# Side-chain replacements in a minibinder against single-stranded DNA-binding protein

The target is single-stranded DNA-binding protein from Pseudomonadota.

Target sequence: MSQLFIGKGNLGSSPSLRTLKGGPNGEFDVASMRVRFSRYGRNEQGGIEEVGGFWREVEIYGAKARDAARLLRKGARVLVMGEELEYMARDEASGGQVMVFKIEAQDVALLLSRVKSIEFEAPRRSSTEQSDSPTGEVQEPYHAGQPA

Starting binder: MEVEELIEAIRETAANWKGMSVINVPVVKDEQTGKWLAYIILANEDGPQAHAFYADTPEEALRKLLDLVKR

A model of the two together, with the target as the first chain:
């Protein structure tokens, strides 16, 4: 059984993109990243300090995986929304068990803190408008045909 | 060896390990121990299984996983 996960964290690694076999189309893309989900509080001087947190492996699939791998880097602050899955793993050294986690993200959204600049792709040009003016307003998202 | 290369090697080596499919090979730092935890999640008709190793670095933890799935 999975649980809804929503959390803010920082990437401890740039996303790693892979193409795997399987799924309804015979293959799919996945981006994997380690994310530190920190909890902050105020110290006795009124400043902000980290008071706790945890690390999670976060995966996202399809076109969003390709976008994450292209655009996100280690240190980026993100909002992650998705499902957290729990597994019991055998600790092979001790023979005991350890609970391990995986987040299957629906979205990984860049938060603006520490972003220096953002540049967007130009709007897609219509053939009738683009001949005379580059201001045609046709925007087709790269992954418009794949609902999350 | 780099982390991504080790993960790919584990996926390739474990492709049919014990008749199961590889779902994922995560590696994360465990906050309570301060060590790196690498694990492999596999599945078949009977459901998922997972196997884990701790180590001082992510590469070392993944190498222990690779050694496991080679057997």
């Amino acid at each position: 059984m999975s649980q809804l996960f929503i959390g803010k964290g920082n990437l401890g690694s740039s996303p790693s993109l892979r193409t795997l076999k399987g799924g309804p189309n015979g293959e799919f893309d996945v981006a994997s990243m380690r994310v530190r989900f920190s909890r902050y509080g105020r110290n006795e001087q009124g400043g902000i300090e980290e008071v706790g947190g945890f690390w999670r492996e976060v995966e996202i699939y399809g076109a969003k995986a390709r976008d994450a791998a292209r655009l996100l880097r280690k240190g980026a602050r993100v909002l992650v929304m998705g499902e957290e899955l729990e597994y019991m793993a055998r600790d092979e050294a001790s023979g005991g068990q350890v609970m391990v986690f995986k987040i299957e993200a629906q979205d990984v959204a860049l938060l603006l803190s520490r972003v220096k600049s953002i540049e967007f792709e130009a709007p897609r040009r219509s053939s009738t408008e683009q001949s005379d003016s580059p201001t045609g307003e046709v925007q087709e998202p790269y992954h418009a045909g794949q609902p999350a | 060896m780099e982390v991504e290369e080790l993960i790919e090697a584990i996926r390739e080596t474990a492709a049919n390990w014990k008749g199961m499919s590889v779902i994922n090979v995560p590696v994360v730092k465990d906050e309570q121990t301060g060590k790196w935890l690498a694990y492999i999640i596999l599945a078949n008709e009977d459901g998922p299984q997972a196997h884990a190793f701790y180590a001082d670095t992510p590469e070392e933890a993944l190498r222990k996983l690779l050694d496991l799935v080679k057997r």

All structures and changes in binding described here come from computation, and none has been measured.

## Y39W

Y39W in the binder's second strand gives a predicted loss against the starting design. Tyr39 rests against target Val100 and hydrogen-bonds to the backbone of target Phe101. Tryptophan is bulkier and lacks the hydroxyl, which may matter, but the variant cannot be placed reliably on the target, so its contacts are unknown.

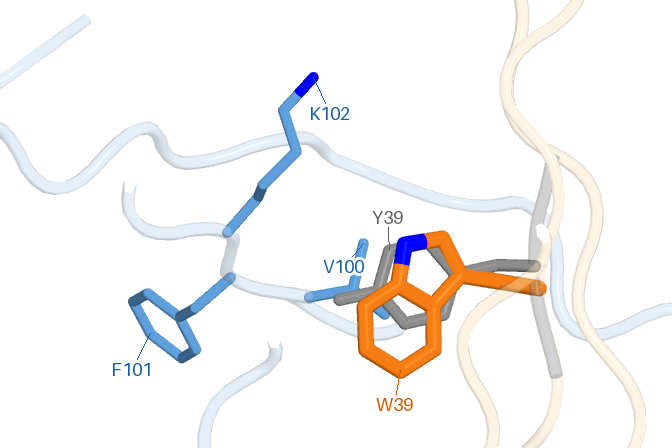
Y39W beside target Val100, Phe101 and Lys102, with the old side chain gray, the new one orange and target residues blue. Only one of the repeated predictions is pictured each time, with dashes for its possible hydrogen bonds; the text follows the consensus of the predictions, so the two can differ.

## N24K

N24K, in the first strand, makes a poorer predicted binder than the start. Binder Asn24 hydrogen-bonds to target Glu59. Lysine could in principle pair with that acid, but no dependable bound arrangement emerges, suggesting that the site suits a short, neutral amide better.

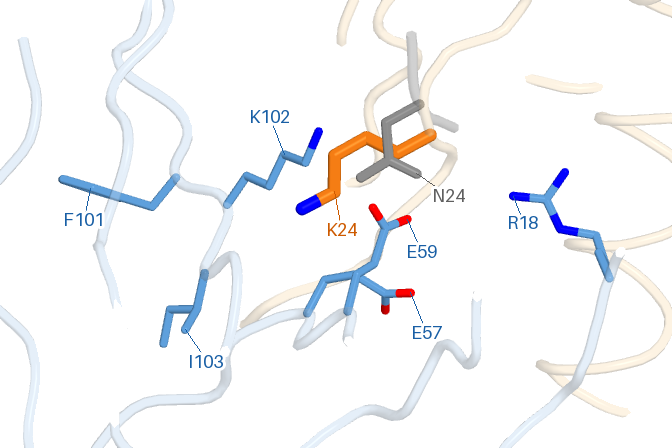
N24K among target residues including Arg18, Glu57, Glu59 and Lys102.

## A9E/P26S

A9E/P26S brings a large predicted gain and becomes the incumbent. Position 9, in the binder's first helix, has no lasting target contact before or after. Binder Pro26 lies against target Glu57, and serine keeps that contact while adding a hydrogen bond. Elsewhere, binder Leu37 and Ile41 gain packing against target Val98 and Val100, respectively. Serine can donate hydrogen bonds where proline cannot and fits a strand more readily, making it the likelier contributor, although this variant does not separate the replacements.

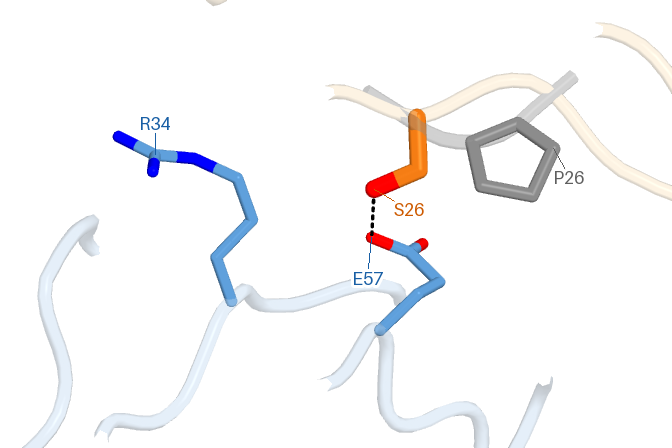
P26S with target Arg34 and Glu57.

## R11N/I23H

With R11N/I23H, the modelled interface deteriorates sharply. Binder Arg11 leans on target Arg18 despite their shared positive charge, whereas asparagine makes no persistent contact. Binder Ile23 only grazes target Glu59 and Lys102, and His23 forms a backbone hydrogen bond to Arg18. Easing the repulsion and adding a bond apparently fail to offset some other cost, which could come from either replacement.

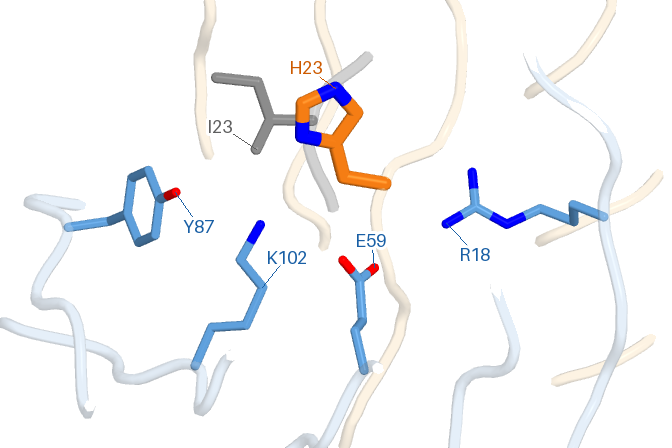
I23H with target Arg18, Glu59, Tyr87 and Lys102.

## Y54F

Y54F in the third strand is predicted to be helpful and is carried forward. Binder Tyr54 sits against target Asp91, while phenylalanine touches both Asp91 and Val98. Removing the hydroxyl probably lets the ring settle against the nonpolar valine.

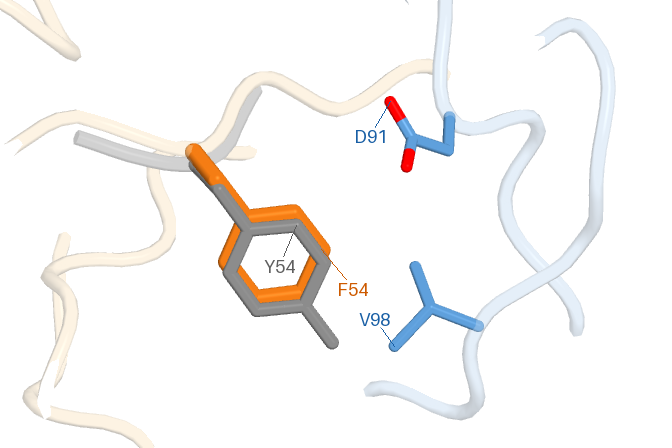
Y54F with target Asp91 and Val98.

## R11Y/A50Q

R11Y/A50Q produces a large predicted loss. Binder Tyr11 still contacts target Arg18, and binder Glu8 gains a salt bridge to that arginine. Binder Gln50 retains alanine's contact with target Ala89 and its backbone pairing with Arg90. It also reaches target Tyr87, which loses its contact with binder Pro48. The longer side chain may displace the proline, though the removal of Arg11 could equally be responsible.

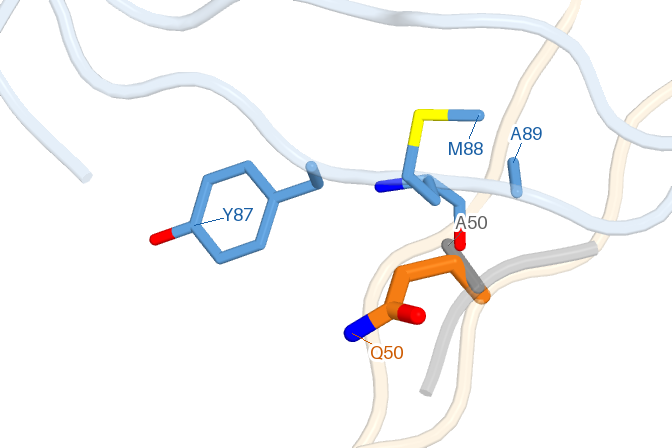
A50Q with target Tyr87, Met88 and Ala89.

## L68F

L68F in the second helix leaves predicted binding about the same, so the incumbent keeps Leu68. Both side chains lie against target Glu92, and the aromatic ring finds no additional partner.

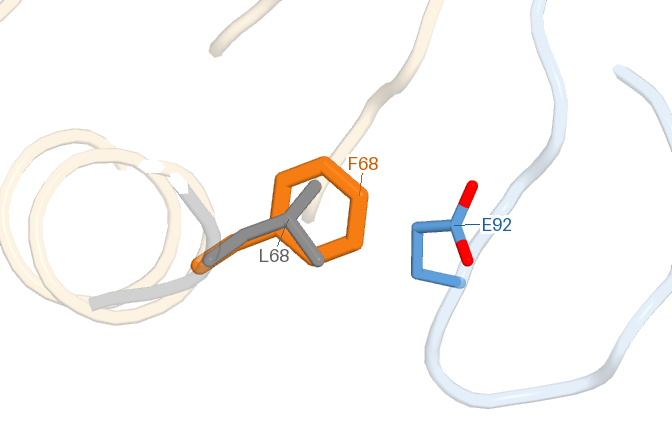
L68F beside target Glu92.

## F54M

F54M is predicted to be harmful. Where binder Phe54 rests on target Asp91 and Val98, methionine merely brushes Asp91. New contacts appear elsewhere, including binder Leu37 against target Val100, but do not compensate. A flat, rigid ring seems to fill this site better than a flexible chain.

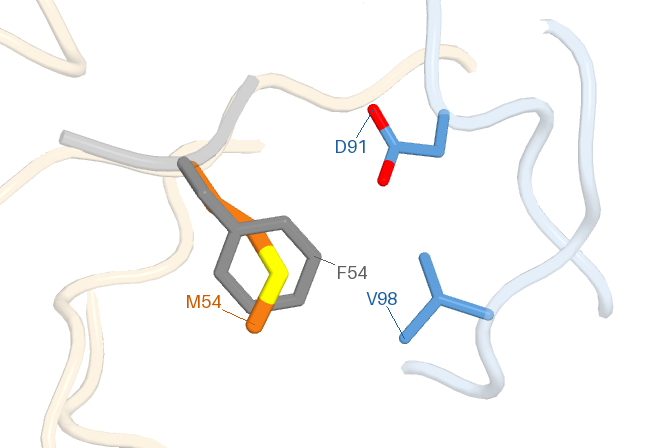
F54M with target Asp91 and Val98.

## F54W/L68M

F54W/L68M is a much poorer predicted binder. Binder Trp54 hydrogen-bonds to target Asp91 but gives up phenylalanine's packing on Asp91 and Val98, and binder Asn24 loses a hydrogen bond to target Glu57. Binder Met68 touches target Glu92 as leucine does. An oversized ring at 54 is a plausible cause, but neither replacement is tested alone.

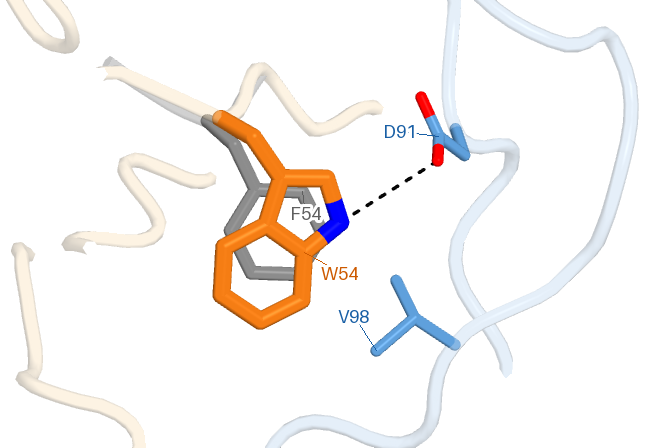
F54W with target Asp91 and Val98.

## Y39W on the A9E/P26S/Y54F background

This time Y39W yields a predicted gain and joins the incumbent. Binder Trp39 gives up tyrosine's hydrogen bond to target Phe101, stays against Val100 and extends to Glu57. Binder Val28 also picks up target Arg34.

The same replacement is a predicted loss in the starting design, so its effect depends on the intervening changes. Ser26 may be the link, since it shares Glu57 with the tryptophan, but that is an inference.

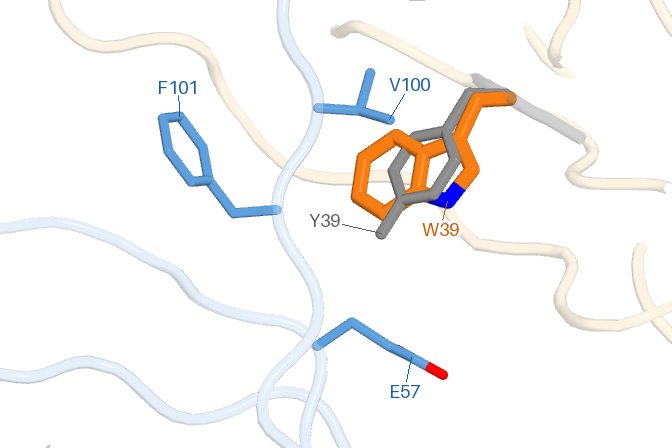
Y39W with target Glu57, Val100 and Phe101.

## S26P

The modelled interface deteriorates greatly when S26P restores the original proline. Position 26 still touches target Glu57 but no longer hydrogen-bonds to it. Binder Asn24 also loses its hold on Glu57, and binder Val27 its backbone hydrogen bond to target Arg34. This reversal isolates the value of Ser26 in the incumbent and suggests that proline unsettles the neighbouring stretch of strand.

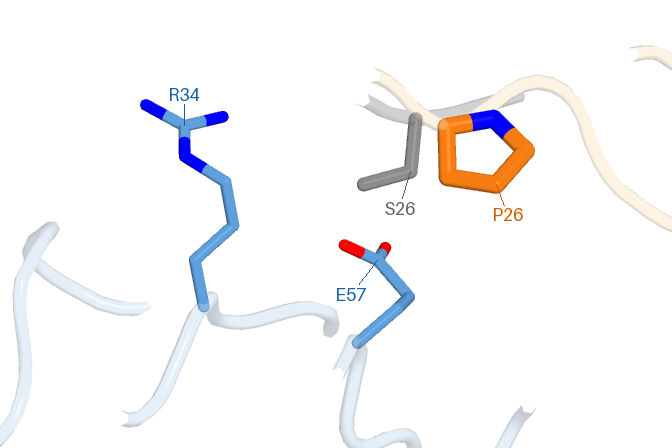
S26P with target Arg34 and Glu57.

## H51D

A large predicted loss follows H51D in the third strand. Binder His51 both hydrogen-bonds to and rests against target Glu92. Aspartate would put a negative charge beside that acid, so repulsion is a reasonable explanation, though the variant's placement is too uncertain to show it.

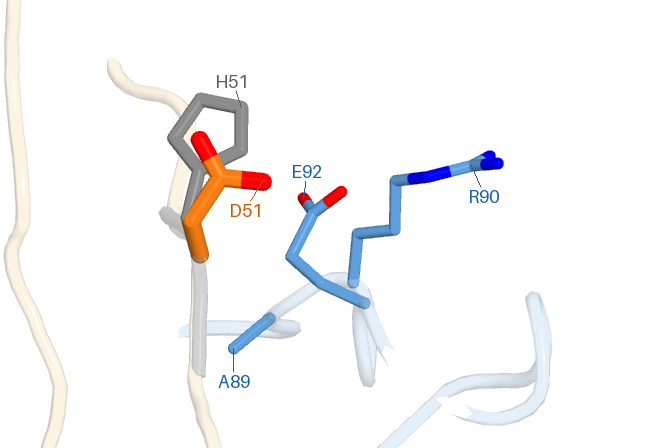
H51D laid onto the earlier design's pose, with target Ala89, Arg90 and Glu92.

## E4D

E4D in the first helix is predicted to be harmless but offers no advantage, and Glu4 stays. Either acid forms a salt bridge with target Arg34, so the shorter reach appears sufficient. Binder Val27 loses its backbone hydrogen bond to Arg34 without evident cost.

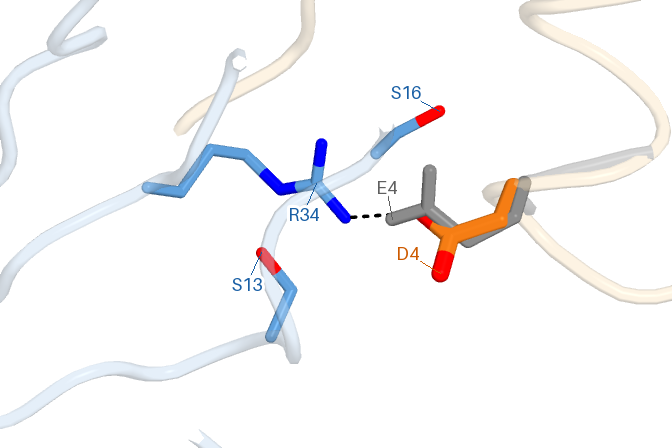
E4D with target Ser13, Ser16 and Arg34.

## I23E

I23E makes no appreciable difference to predicted binding and is not adopted. Binder Ile23 only skims target Arg18, Glu59 and Lys102. Glutamate does likewise, also brushing Tyr87, and forms no salt bridge with either basic residue.

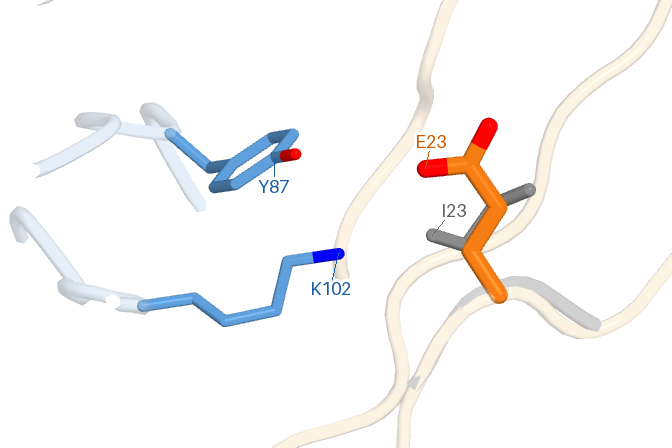
I23E with target Tyr87 and Lys102.

## I23E/H51A

I23E/H51A is predicted to be very harmful. The variant has no trustworthy position on the target, so its contacts cannot be read. Because I23E alone is neutral, the likely cause is the removal of binder His51, a partner of target Glu92. Alanine is uncharged, which suggests that the H51D result reflects the missing histidine and not just repulsion.

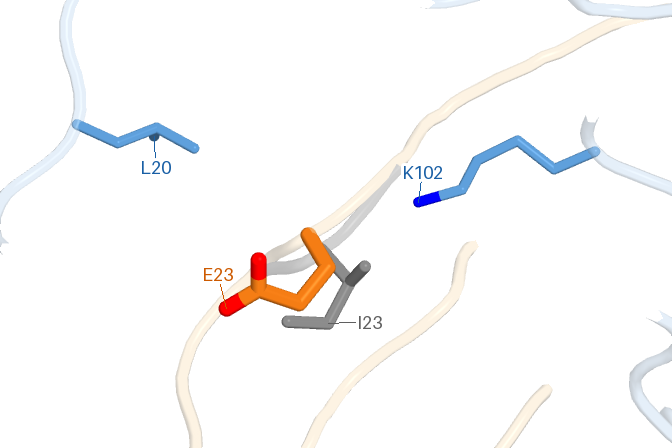
I23E from this variant laid onto the earlier design's pose, with target Leu20 and Lys102.

## S26K/W39S

S26K/W39S makes a far poorer predicted binder. Binder Lys26 reaches the backbone of target Phe101 and still touches Glu57, but lacks serine's hydrogen bond to that acid. Binder Ser39 keeps target Val100 and loses Glu57. Contacts made by binder Asn24, Val27 and Val28 also disappear. A small donor beside a broad ring appears to suit Glu57 better than an opposite charge beside a small residue, though the two effects cannot be separated.

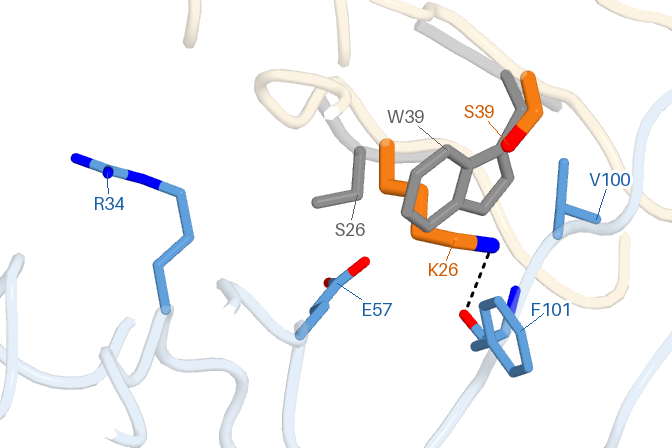
S26K/W39S with target Arg34, Glu57, Val100 and Phe101.

## V25L

V25L causes a large predicted loss. Both side chains make only glancing contact with target Glu57, so direct contacts do not explain it. On either side, however, binder Asn24 lets go of Glu57 and Val27 loses its bond to target Arg34. Valine's branched, strand-favoring shape may help hold these neighbours in position.

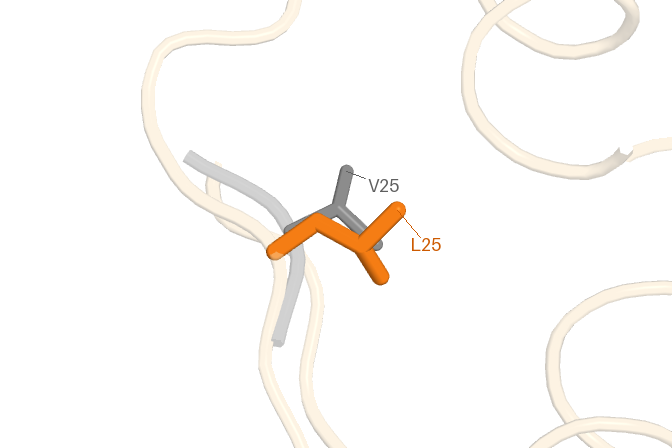
V25L, with no target residue near enough to be drawn.

## R11D

Under R11D the modelled interface deteriorates severely. Although its charge complements target Arg18, aspartate scarcely reaches the residue that binder Arg11 lies against. Binder Asn24 also loses packing on target Glu57, and Val27 and Val28 lose contacts with target Arg34. Every variant that replaces Arg11 fares much worse, so its length and shape may outweigh the charge mismatch.

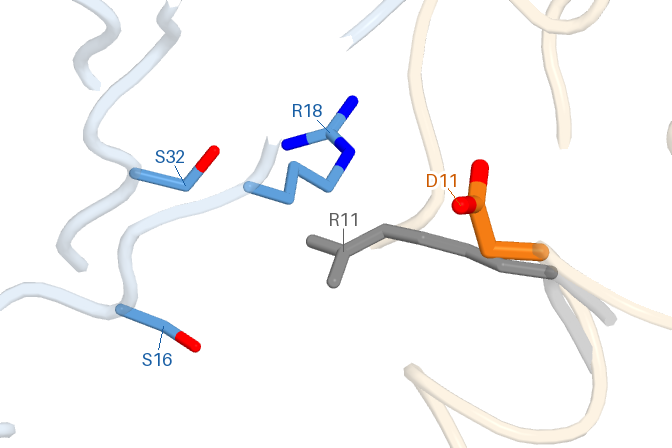
R11D with target Ser16, Arg18 and Ser32.

## A9E/P26S/Y39W/Y54F

The best design overall carries A9E/P26S/Y39W/Y54F. It is a far better predicted binder than the start, and its interface is modelled with confidence.

Final binder: MEVEELIEEIRETAANWKGMSVINVSVVKDEQTGKWLAWIILANEDGPQAHAFFADTPEEALRKLLDLVKR

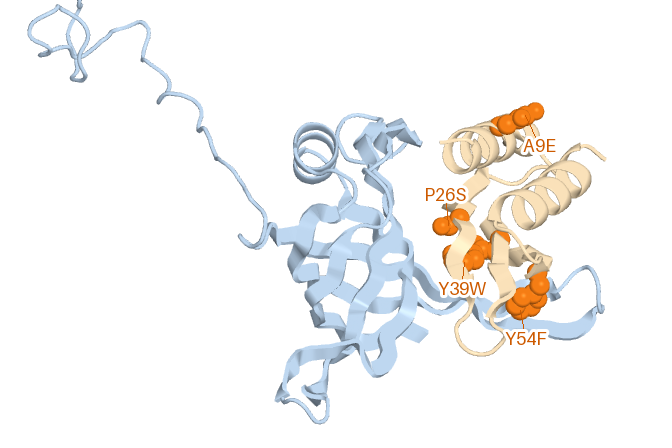
The whole final complex, with the target pale blue, the binder pale orange and the side chains that differ from the start as orange spheres.

## What the predictions favor

Around target Glu57 and Glu59, the predictions favor short, neutral hydrogen-bonding residues, binder Asn24 and Ser26, with valine between them. In that setting, binder Trp39 spans target Glu57 and Val100.

Along target residues 89 to 92, the binder's third strand pairs backbone to backbone through Ala50 and Ala52. Here the predictions favor His51 facing target Glu92 and Phe54 against target Asp91 and Val98. On the helices they favor keeping Arg11 against target Arg18, and accept either acid at position 4 and leucine or phenylalanine at 68.

They argue against proline at binder position 26, lysine at 24, leucine at 25, methionine at 54 and the removal of His51. They also discourage choosing residues by charge alone, since none of the replacements that introduce a charge opposite to a nearby target residue brings a predicted gain.